Scientist: This site mixes greasy patches with acidic and basic side chains on neighbouring helices. How does a nanobody cover the grease without stranding a charge? The target is a VapC family toxin of a type II toxin-antitoxin system, from an unclassified Sphingomonas.

Target sequence: MIVVDASLAVKWFLTEPDSNLALDLLERAEPDLCGPHFLGQEVCRALVAAANARRVEAVTARSAIRVWLARIESGQMPLHPVDWRMVQRATNIAIDLGHPLADCIYLALAIELDCELATCDAKFQAKASAVYPRVRLLSDFN

Starting nanobody: DVQLQESGGGLVQAGGSLRLSCAASGSVDSIISVGWWRQAPGKEREFVARIRIVGLIDLADSVKGRFTISIDSAENTLALQMNRLKPEDTAVYYCFAWSLGKYWGQGTQVTVSS

Computed backbone of the complex, before any changes:
């Protein structure tokens, strides 16, 4: 089981550096990839933002959102609830690391599930590995 | 379910060209990637070309510059244009779609003679 954060999952639907690596991981590790319920909204937010900024056409963003939601609804992308105990852990980690809370929610879930966290954020990976050694960069899965 | 049907295979001399087509039917709304794999006798199935959901195109190194993959939206088909064919391109070519599941076509034979 591997928790993925939004920095990685967005690469499935937007053309970004390492999108091929992200899609290779999805194909290889499905159905072992998972995330918090929050991941569902974060990917949608990024796709809407990309469309509103005209980085992608609206029709492309709508299609990507449809694919994303279909995979969640079918169970091919398992999403886990995050309770207030995990939120408290995430806030403590975020304050200790000096890092935004959103990323630390993914870390708190990975700790709870005792599994790896995959991220594309090298700064976050470097900070978070001091708290939890099973945080890996997408580039390190190949 | 997605159902895939290949066409356009055949016999061609080295240096020649063929165009493969793949028609998709069924539930096509959730496709992550579509593409072509091939299998030569006695060998493992190998990747040839694919189009991923965001329009990213991947080609195997052995076919770069010779093969082109595209979607014909008017025909709702996936195409593989194969130019400057070599005897080592001889294989059964399979259409592949990755959506809610992974789906394969029945395959079409491409034979390139010397």
């Amino acid at each position: 089981m591997i928790v993925v954060d939004a920095s990685l999952a967005v690469k499935w639907f937007l053309t970004e550096p390492d999108s091929n690596l992200a899609l290779d991981l999805l194909e290889r590790a499905e159905p072992d990839l998972c995330g918090p319920h929050f991941l569902g909204q974060e990917v949608c937010r990024a796709l809407v933002a990309a469309a509103n900024a005209r980085r992608v056409e609206a029709v492309t963003a709508r299609s990507a959102i449809r694919v994303w939601l279909a995979r969640i609804e079918s169970g091919q992308m398992p999403l886990h609830p995050v309770d207030w105990r995990m939120v408290q852990r995430a806030t403590n980690i975020a304050i200790d690391l000096g890092h935004p809370l959103a990323d630390c929610i993914y870390l708190a879930l990975a700790i709870e599930l005792d599994c790896e966290l995959a991220t594309c954020d090298a700064k976050f990976q470097a900070k978070a590995s001091a708290v939890y050694p099973r945080v890996r960069l997408l580039s390190d899965f190949n | 379910d997605v159902q895939l049907q290949e066409s356009g295979g055949g016999l061609v001399q080295a240096g020649g060209s063929l165009r493969l087509s793949c028609a998709a039917s069924g539930s096509v709304d959730s496709i992550i990637s579509v593409g072509w794999w091939r299998q030569a006798p006695g060998k493992e199935r190998e990747f040839v070309a694919r189009i991923r959901i965001v329009g990213l195109i991947d080609l195997a190194d052995s076919v770069k510059g010779r093969f082109t993959i595209s979607i014909d939206s008017a025909e709702n088909t996936l195409a593989l244009q194969m130019n400057r064919l070599k005897p080592e391109d001889t294989a059964v070519y399979y259409c592949f779609a990755w959506s809610l599941g992974k789906y394969w076509g029945q395959g079409t034979q491409v034979t390139v003679s010397s």

Colleague: Every structure and binding outcome here is a computer prediction, not a measurement. Numbering runs sequentially along each chain, without an antibody scheme. Initially, the binder's CDR1 rests on target Val67 and Arg71, CDR2 reaches Phe13, Asp24 and Glu27, and CDR3 meets Leu26, Arg71 and Gln76. Each mutant is made from, and compared with, the working design, the best so far.

Scientist: Is changing the binder by p.Asp29Gly, p.Ile32Leu and p.Arg50Tyr likely to hurt the interaction?

Colleague: Yes, it likely hurts it badly. No reliable bound arrangement emerges. Binder Asp29 only grazed the target, but Ile32 lay against target Val67 and Arg71, and Arg50 formed salt bridges with target Asp24 and Glu27. Tyrosine lacks that charge, a plausible cause, though three changes share the blame.

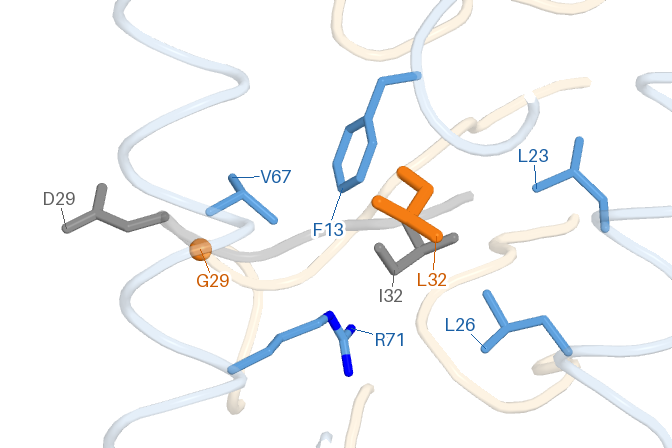
Changes p.Ile32Leu and p.Asp29Gly near target Phe13, Val67 and Arg71, with old side chains gray, new ones orange and target residues blue. Here and below, any dashes link polar atoms that lie close in one sampled model; the text follows the consensus of the predictions, so the two can differ.

Scientist: Assess whether p.Leu100Val, in CDR3, damages binding.

Colleague: It doesn't; predicted binding improves. Leucine contacted target Gln76. Valine instead sits against target Ala70 and Arg71, with a backbone hydrogen bond to the latter, and the whole binder shifts. The shorter side chain may fit that helix better. This becomes the working design.

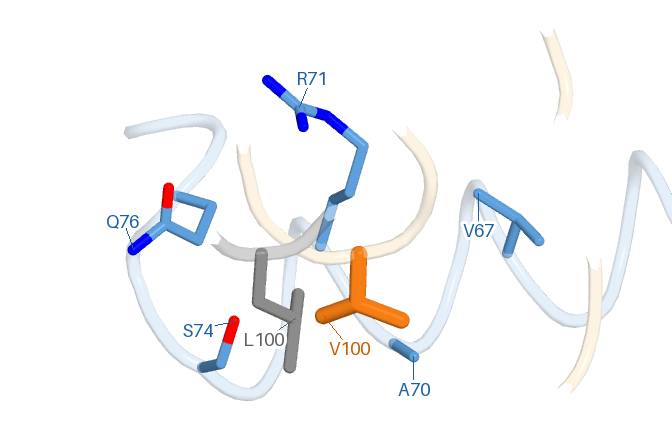
Change p.Leu100Val beside target Ala70, Arg71 and Gln76.

Scientist: Predict the consequence of p.Ser30Arg with p.Arg52Leu for target engagement.

Colleague: Probably much weaker engagement. Binder Leu52 still touches target Leu23 but loses arginine's hydrogen bond to Ser19. The binder's new Arg30 only brushes target Val67 and brings positive charge near target Arg66. Either change could be responsible.

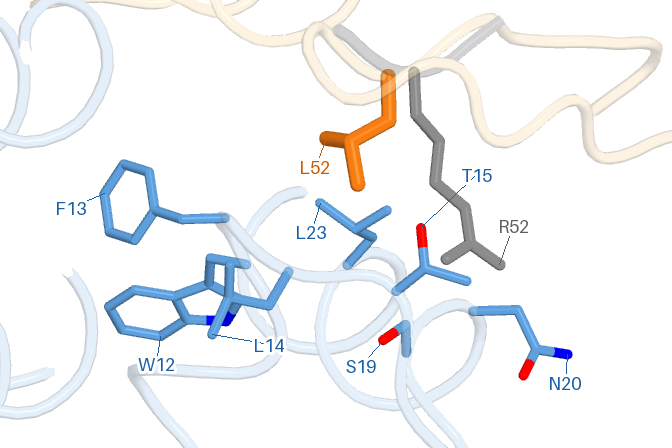
Change p.Arg52Leu beside target Ser19 and Leu23.

Scientist: Judge the p.Ser30Glu, p.Gly101Lys mutant: does binding drop?

Colleague: No, it is predicted to climb. Both old residues made only glancing contacts. Binder Glu30 now lies against target Arg66 and Val67 and forms a salt bridge with Arg66, while binder Lys101 reaches target Gln76. Charge pairing may explain the gain, though neither change is isolated. Both carry forward.

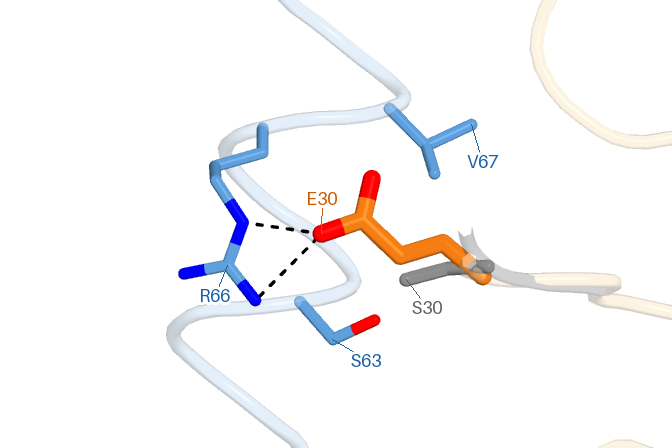
Change p.Ser30Glu beside target Ser63, Arg66 and Val67.

Scientist: Is p.Val100Ile likely to hurt the interaction?

Colleague: No, it probably stays the same. Isoleucine keeps the contact with target Ala70 and the backbone bond to Arg71, but no longer nestles against that arginine. The extra carbon seems to buy nothing, so valine stays.

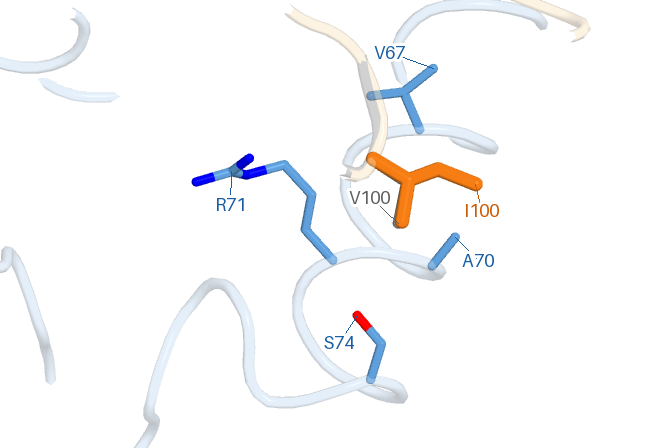
Change p.Val100Ile beside target Ala70 and Arg71.

Scientist: Assess whether p.Trp98Leu, also in CDR3, damages binding.

Colleague: It doesn't; modelled binding improves. Tryptophan touched target Trp12, Phe13, Leu23, Leu26, Glu27 and Arg71, whereas leucine touches only Leu26. However, binder Ile53 gains contact with target Phe13 and Ala64, so removing bulk may let other loops settle. Leucine joins the working design.

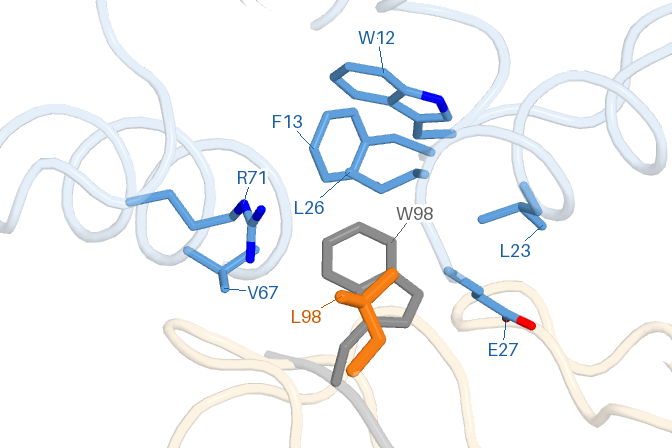
Change p.Trp98Leu among target Trp12, Phe13, Leu26 and Glu27.

Scientist: Predict the consequence of p.Val54Ser with p.Lys101Gly.

Colleague: Probably no change in engagement. In binder CDR2, Ser54 only skims target Thr15, much as valine did, and in CDR3 glycine gives up the hold on target Gln76. Neither position seems to bear much load here, and neither change is kept.

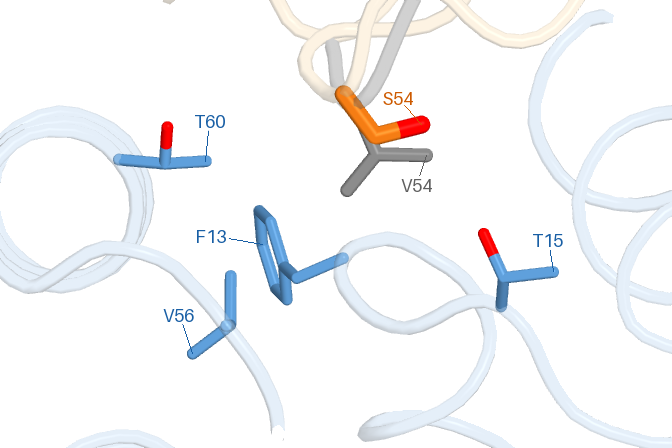
Change p.Val54Ser near target Phe13 and Thr15.

Scientist: Judge p.Leu56Trp with p.Lys102Ile: does binding drop?

Colleague: No, it is expected to hold steady. Binder Trp56 rests on target Thr15 as leucine did. Binder Ile102 trades lysine's hydrogen bonds to the backbone of target Leu26 and Arg28 for contact with Glu27. The trade looks even, and the working design stands.

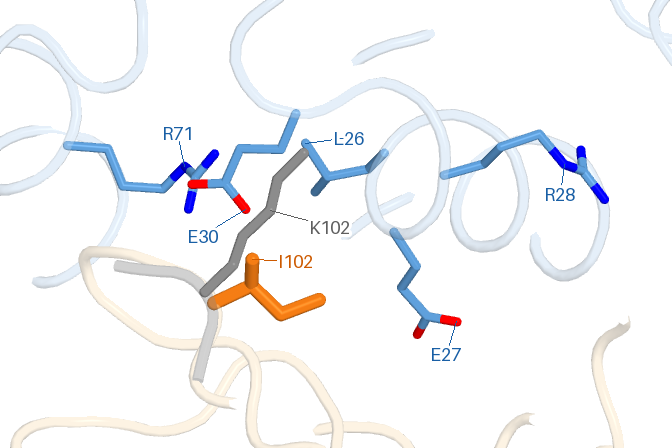
Change p.Lys102Ile beside target Leu26, Glu27 and Arg28.

Scientist: Are p.Ile31Phe, p.Val54Ser and p.Asp58Lys together likely to hurt the interaction?

Colleague: No, it probably stays the same. Binder position 31 makes no lasting contact either way. Ser54 now hydrogen-bonds to target Thr15, and Lys58, unlike the barely engaged aspartate, meets target Asn20 and pairs with Asp24. But binder Glu30 loses packing against target Ser63, Arg66 and Val67, perhaps cancelling those gains. Nothing carries forward.

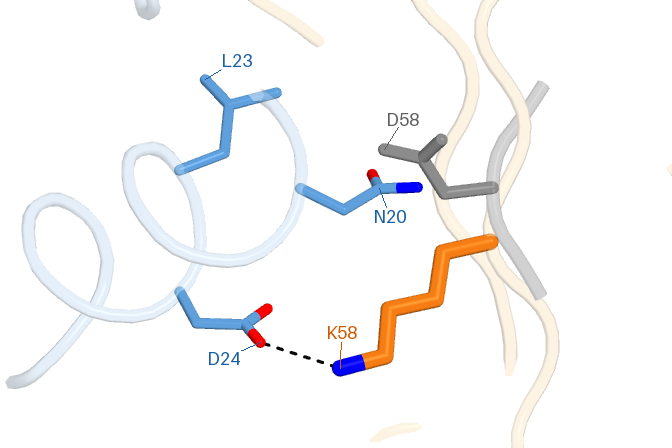
Change p.Asp58Lys beside target Asn20 and Asp24.

Scientist: Assess whether p.Glu30Leu with p.Arg52His damages binding.

Colleague: It does; predicted binding suffers greatly. Binder Leu30 still covers target Arg66 and Val67 but loses the salt bridge and a hydrogen bond to Ser63. Binder His52 keeps arginine's contact with target Leu23, adding Phe13 and a bond to the Trp12 backbone. I suspect the lost charge pair, but histidine isn't cleared.

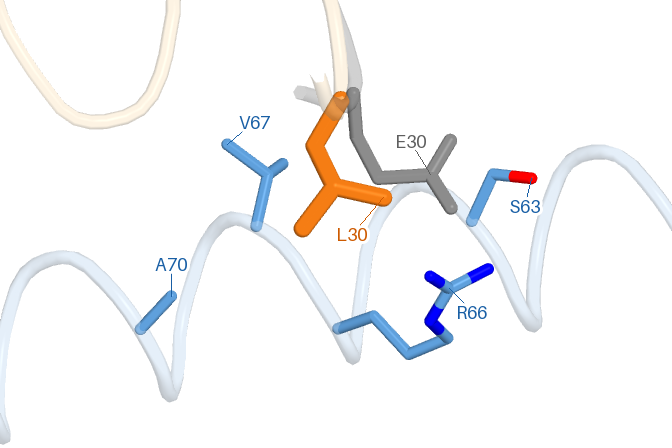
Change p.Glu30Leu beside target Ser63, Arg66 and Val67.

Scientist: Predict the consequence of p.Arg52Ala, p.Val54Ser and p.Asp58Lys.

Colleague: Probably stronger engagement. Binder Ala52 largely withdraws from target Leu23. Ser54 meets target Leu14 and bonds to Thr15, Lys58 pairs with target Asp24, and binder Arg50 gains a hydrogen bond to target Asn20. The serine and lysine brought no gain alongside binder Phe31 and Arg52, so alanine may give them room, or phenylalanine may have masked their benefit. All three enter the working design.

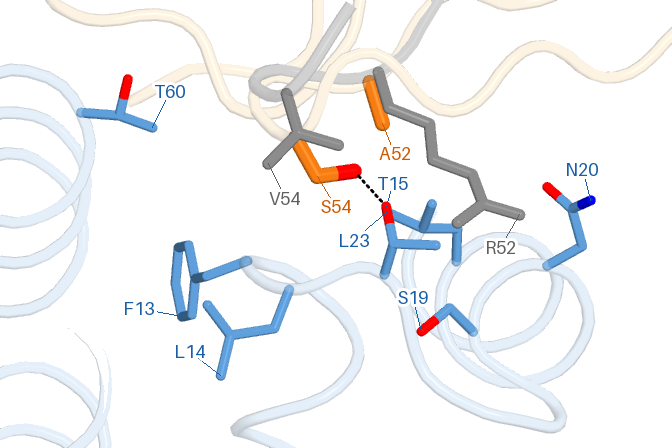
Changes p.Val54Ser and p.Arg52Ala near target Leu14, Thr15 and Leu23.

Scientist: Judge the p.Ile32Val mutant: does binding drop?

Colleague: No, modelled binding holds steady. Valine loses target Leu26 but keeps Phe13 and Val67, apparently enough of this hydrophobic patch. Isoleucine stays.

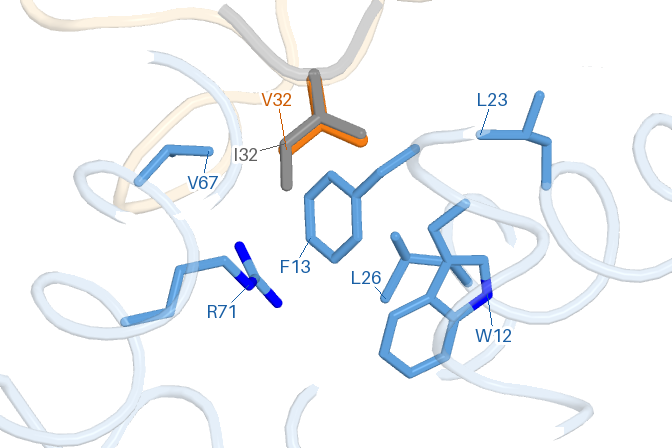
Change p.Ile32Val among target Phe13, Leu26 and Val67.

Scientist: Is p.Leu56Met likely to hurt the interaction?

Colleague: No, it probably stays the same. Flexible methionine keeps leucine's contacts with target Ser19 and Asn20 and adds Thr15, while binder Ser54 loses its bond to that threonine. The effects may offset, and leucine remains.

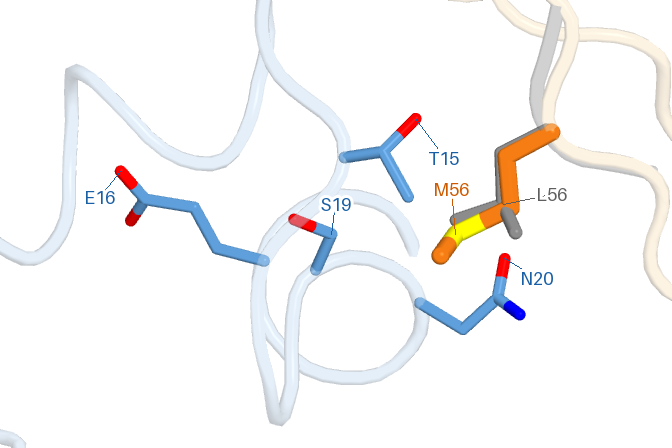
Change p.Leu56Met beside target Thr15, Ser19 and Asn20.

Scientist: Assess whether p.Arg50Tyr, p.Ser54Val and p.Val100Asp damage binding.

Colleague: They do; predicted binding suffers severely, with no trustworthy placement of the binder. The changes remove the arginine that bridged target Asp24 and Glu27 and the hydroxyl at target Thr15, and put charge where valine met target Ala70. Both mutants with binder Tyr50 fare this way, which is suggestive, but neither isolates it.

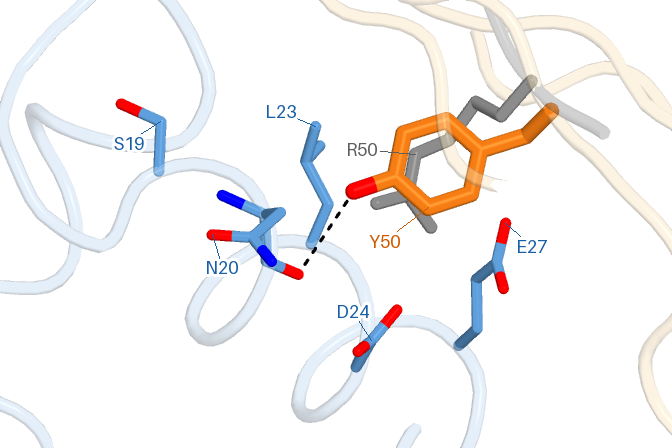
Change p.Arg50Tyr near target Asn20, Asp24 and Glu27.

Scientist: Predict the consequence of p.Ile32Leu, p.Arg50Lys and p.Val100Ile.

Colleague: Probably far weaker engagement, conservative as they look. Binder Lys50 keeps both salt bridges but loses the hydrogen bonds to target Asn20. Leu32 swaps target Leu26 for Arg71, Ile100 slides from target Ala70 to Ser74 and Gln76, and binder Glu30 loosens on target Ser63 and Arg66. Shape seems to matter alongside charge, though the culprit is unclear.

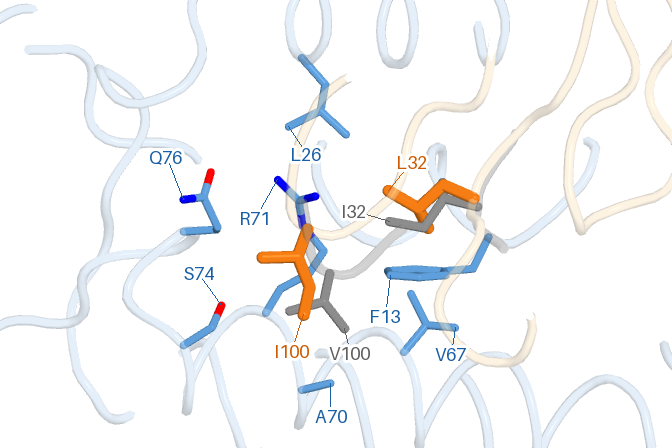
Changes p.Ile32Leu and p.Val100Ile near target Phe13, Val67, Ala70 and Ser74.

Scientist: Judge p.Arg50Thr alone: does binding drop?

Colleague: Yes, it is predicted to drop. Short, neutral threonine scarcely reaches target Glu27, losing both salt bridges and the bonds to Asn20. Binder Lys58 picks up Glu27, apparently without making up the loss. This single change supports keeping arginine.

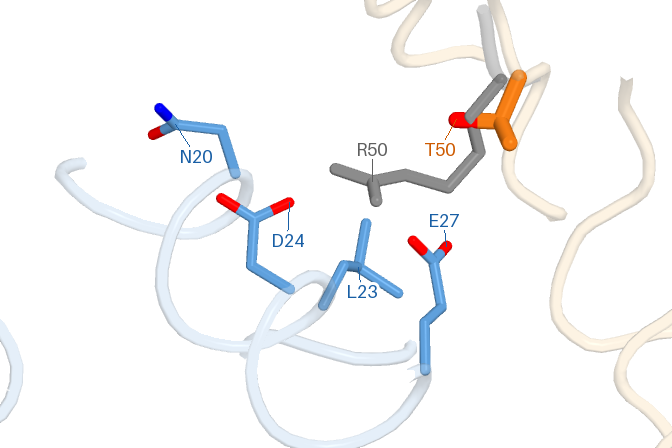
Change p.Arg50Thr near target Asn20, Asp24 and Glu27.

Scientist: Are p.Glu30Trp, p.Ser54Thr and p.Lys101Ser likely to hurt the interaction?

Colleague: Yes, they likely hurt it. Binder Trp30 covers target Ser63, Arg66 and Val67 without glutamate's polar bonds. Thr54 preserves serine's contacts, Ser101 mostly releases target Gln76, and binder Ile53 loses target Phe13, Ser63 and Ala64. The missing salt bridge is again a suspect, though not isolated.

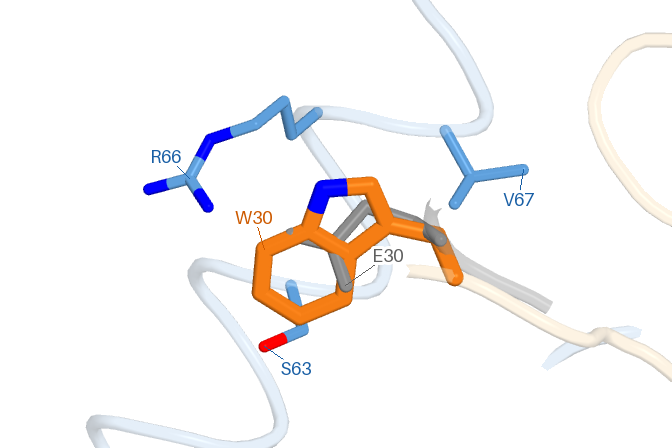
Change p.Glu30Trp beside target Ser63, Arg66 and Val67.

Scientist: Assess whether p.Lys101Gly alone damages binding.

Colleague: It doesn't; computed binding is stable, although glycine only grazes target Gln76, where lysine rested. That contact seems dispensable, suggesting that binder Glu30 drove their earlier joint gain. Lysine stays.

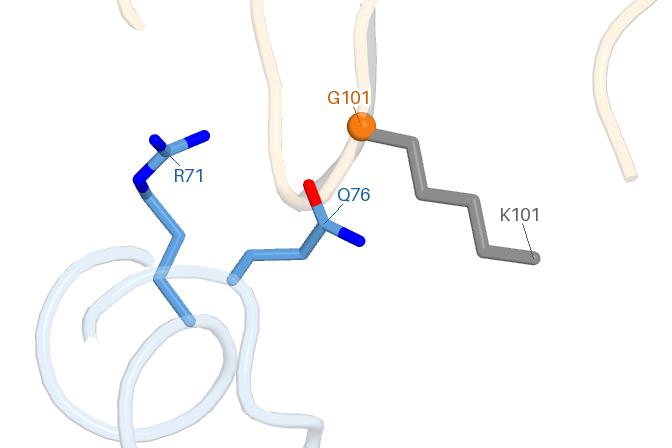
Change p.Lys101Gly near target Arg71 and Gln76.

Scientist: Which design is best overall?

Colleague: The working design carrying p.Ser30Glu, p.Arg52Ala, p.Val54Ser, p.Asp58Lys, p.Trp98Leu, p.Leu100Val and p.Gly101Lys. It is predicted to bind far better than the start, with a confidently modelled interface.

Final nanobody: DVQLQESGGGLVQAGGSLRLSCAASGSVDEIISVGWWRQAPGKEREFVARIAISGLIKLADSVKGRFTISIDSAENTLALQMNRLKPEDTAVYYCFALSVKKYWGQGTQVTVSS

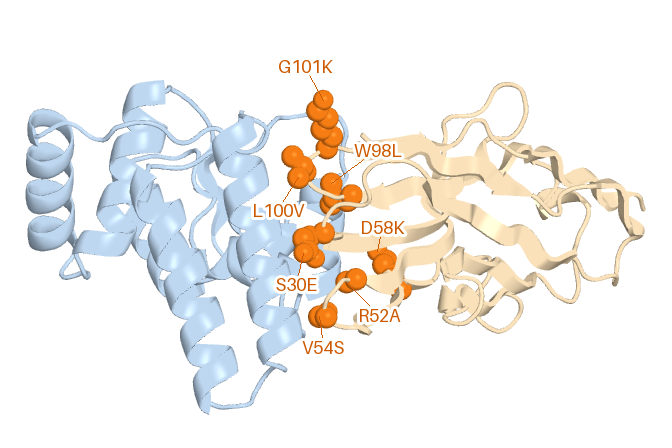
The whole final complex, with target pale blue, binder pale orange and side chains that differ from the start as orange spheres.

Scientist: So what does this target want from a binder?

Colleague: The predictions favor matched charges around compact hydrophobic contacts. Binder Arg50 serves target Asn20, Asp24 and Glu27, and binder Glu30 answers target Arg66. The binder's Ala52, Ser54 and Lys58 are favored as a set, offering small size, a hydroxyl for target Thr15 and another positive charge for Asp24.

For packing, they favor isoleucine or valine at binder position 32 against target Phe13 and Val67, the retained Ile53 against target Phe13, leucine at 98 against target Leu26, and valine at 100 against target Ala70. Binder positions 56 and 101 look tolerant. They argue against replacing binder Arg50 and against the original bulk at 98 and 100. Less certainly, since other changes came along, they disfavor losing the acid at binder position 30 or placing leucine at 32.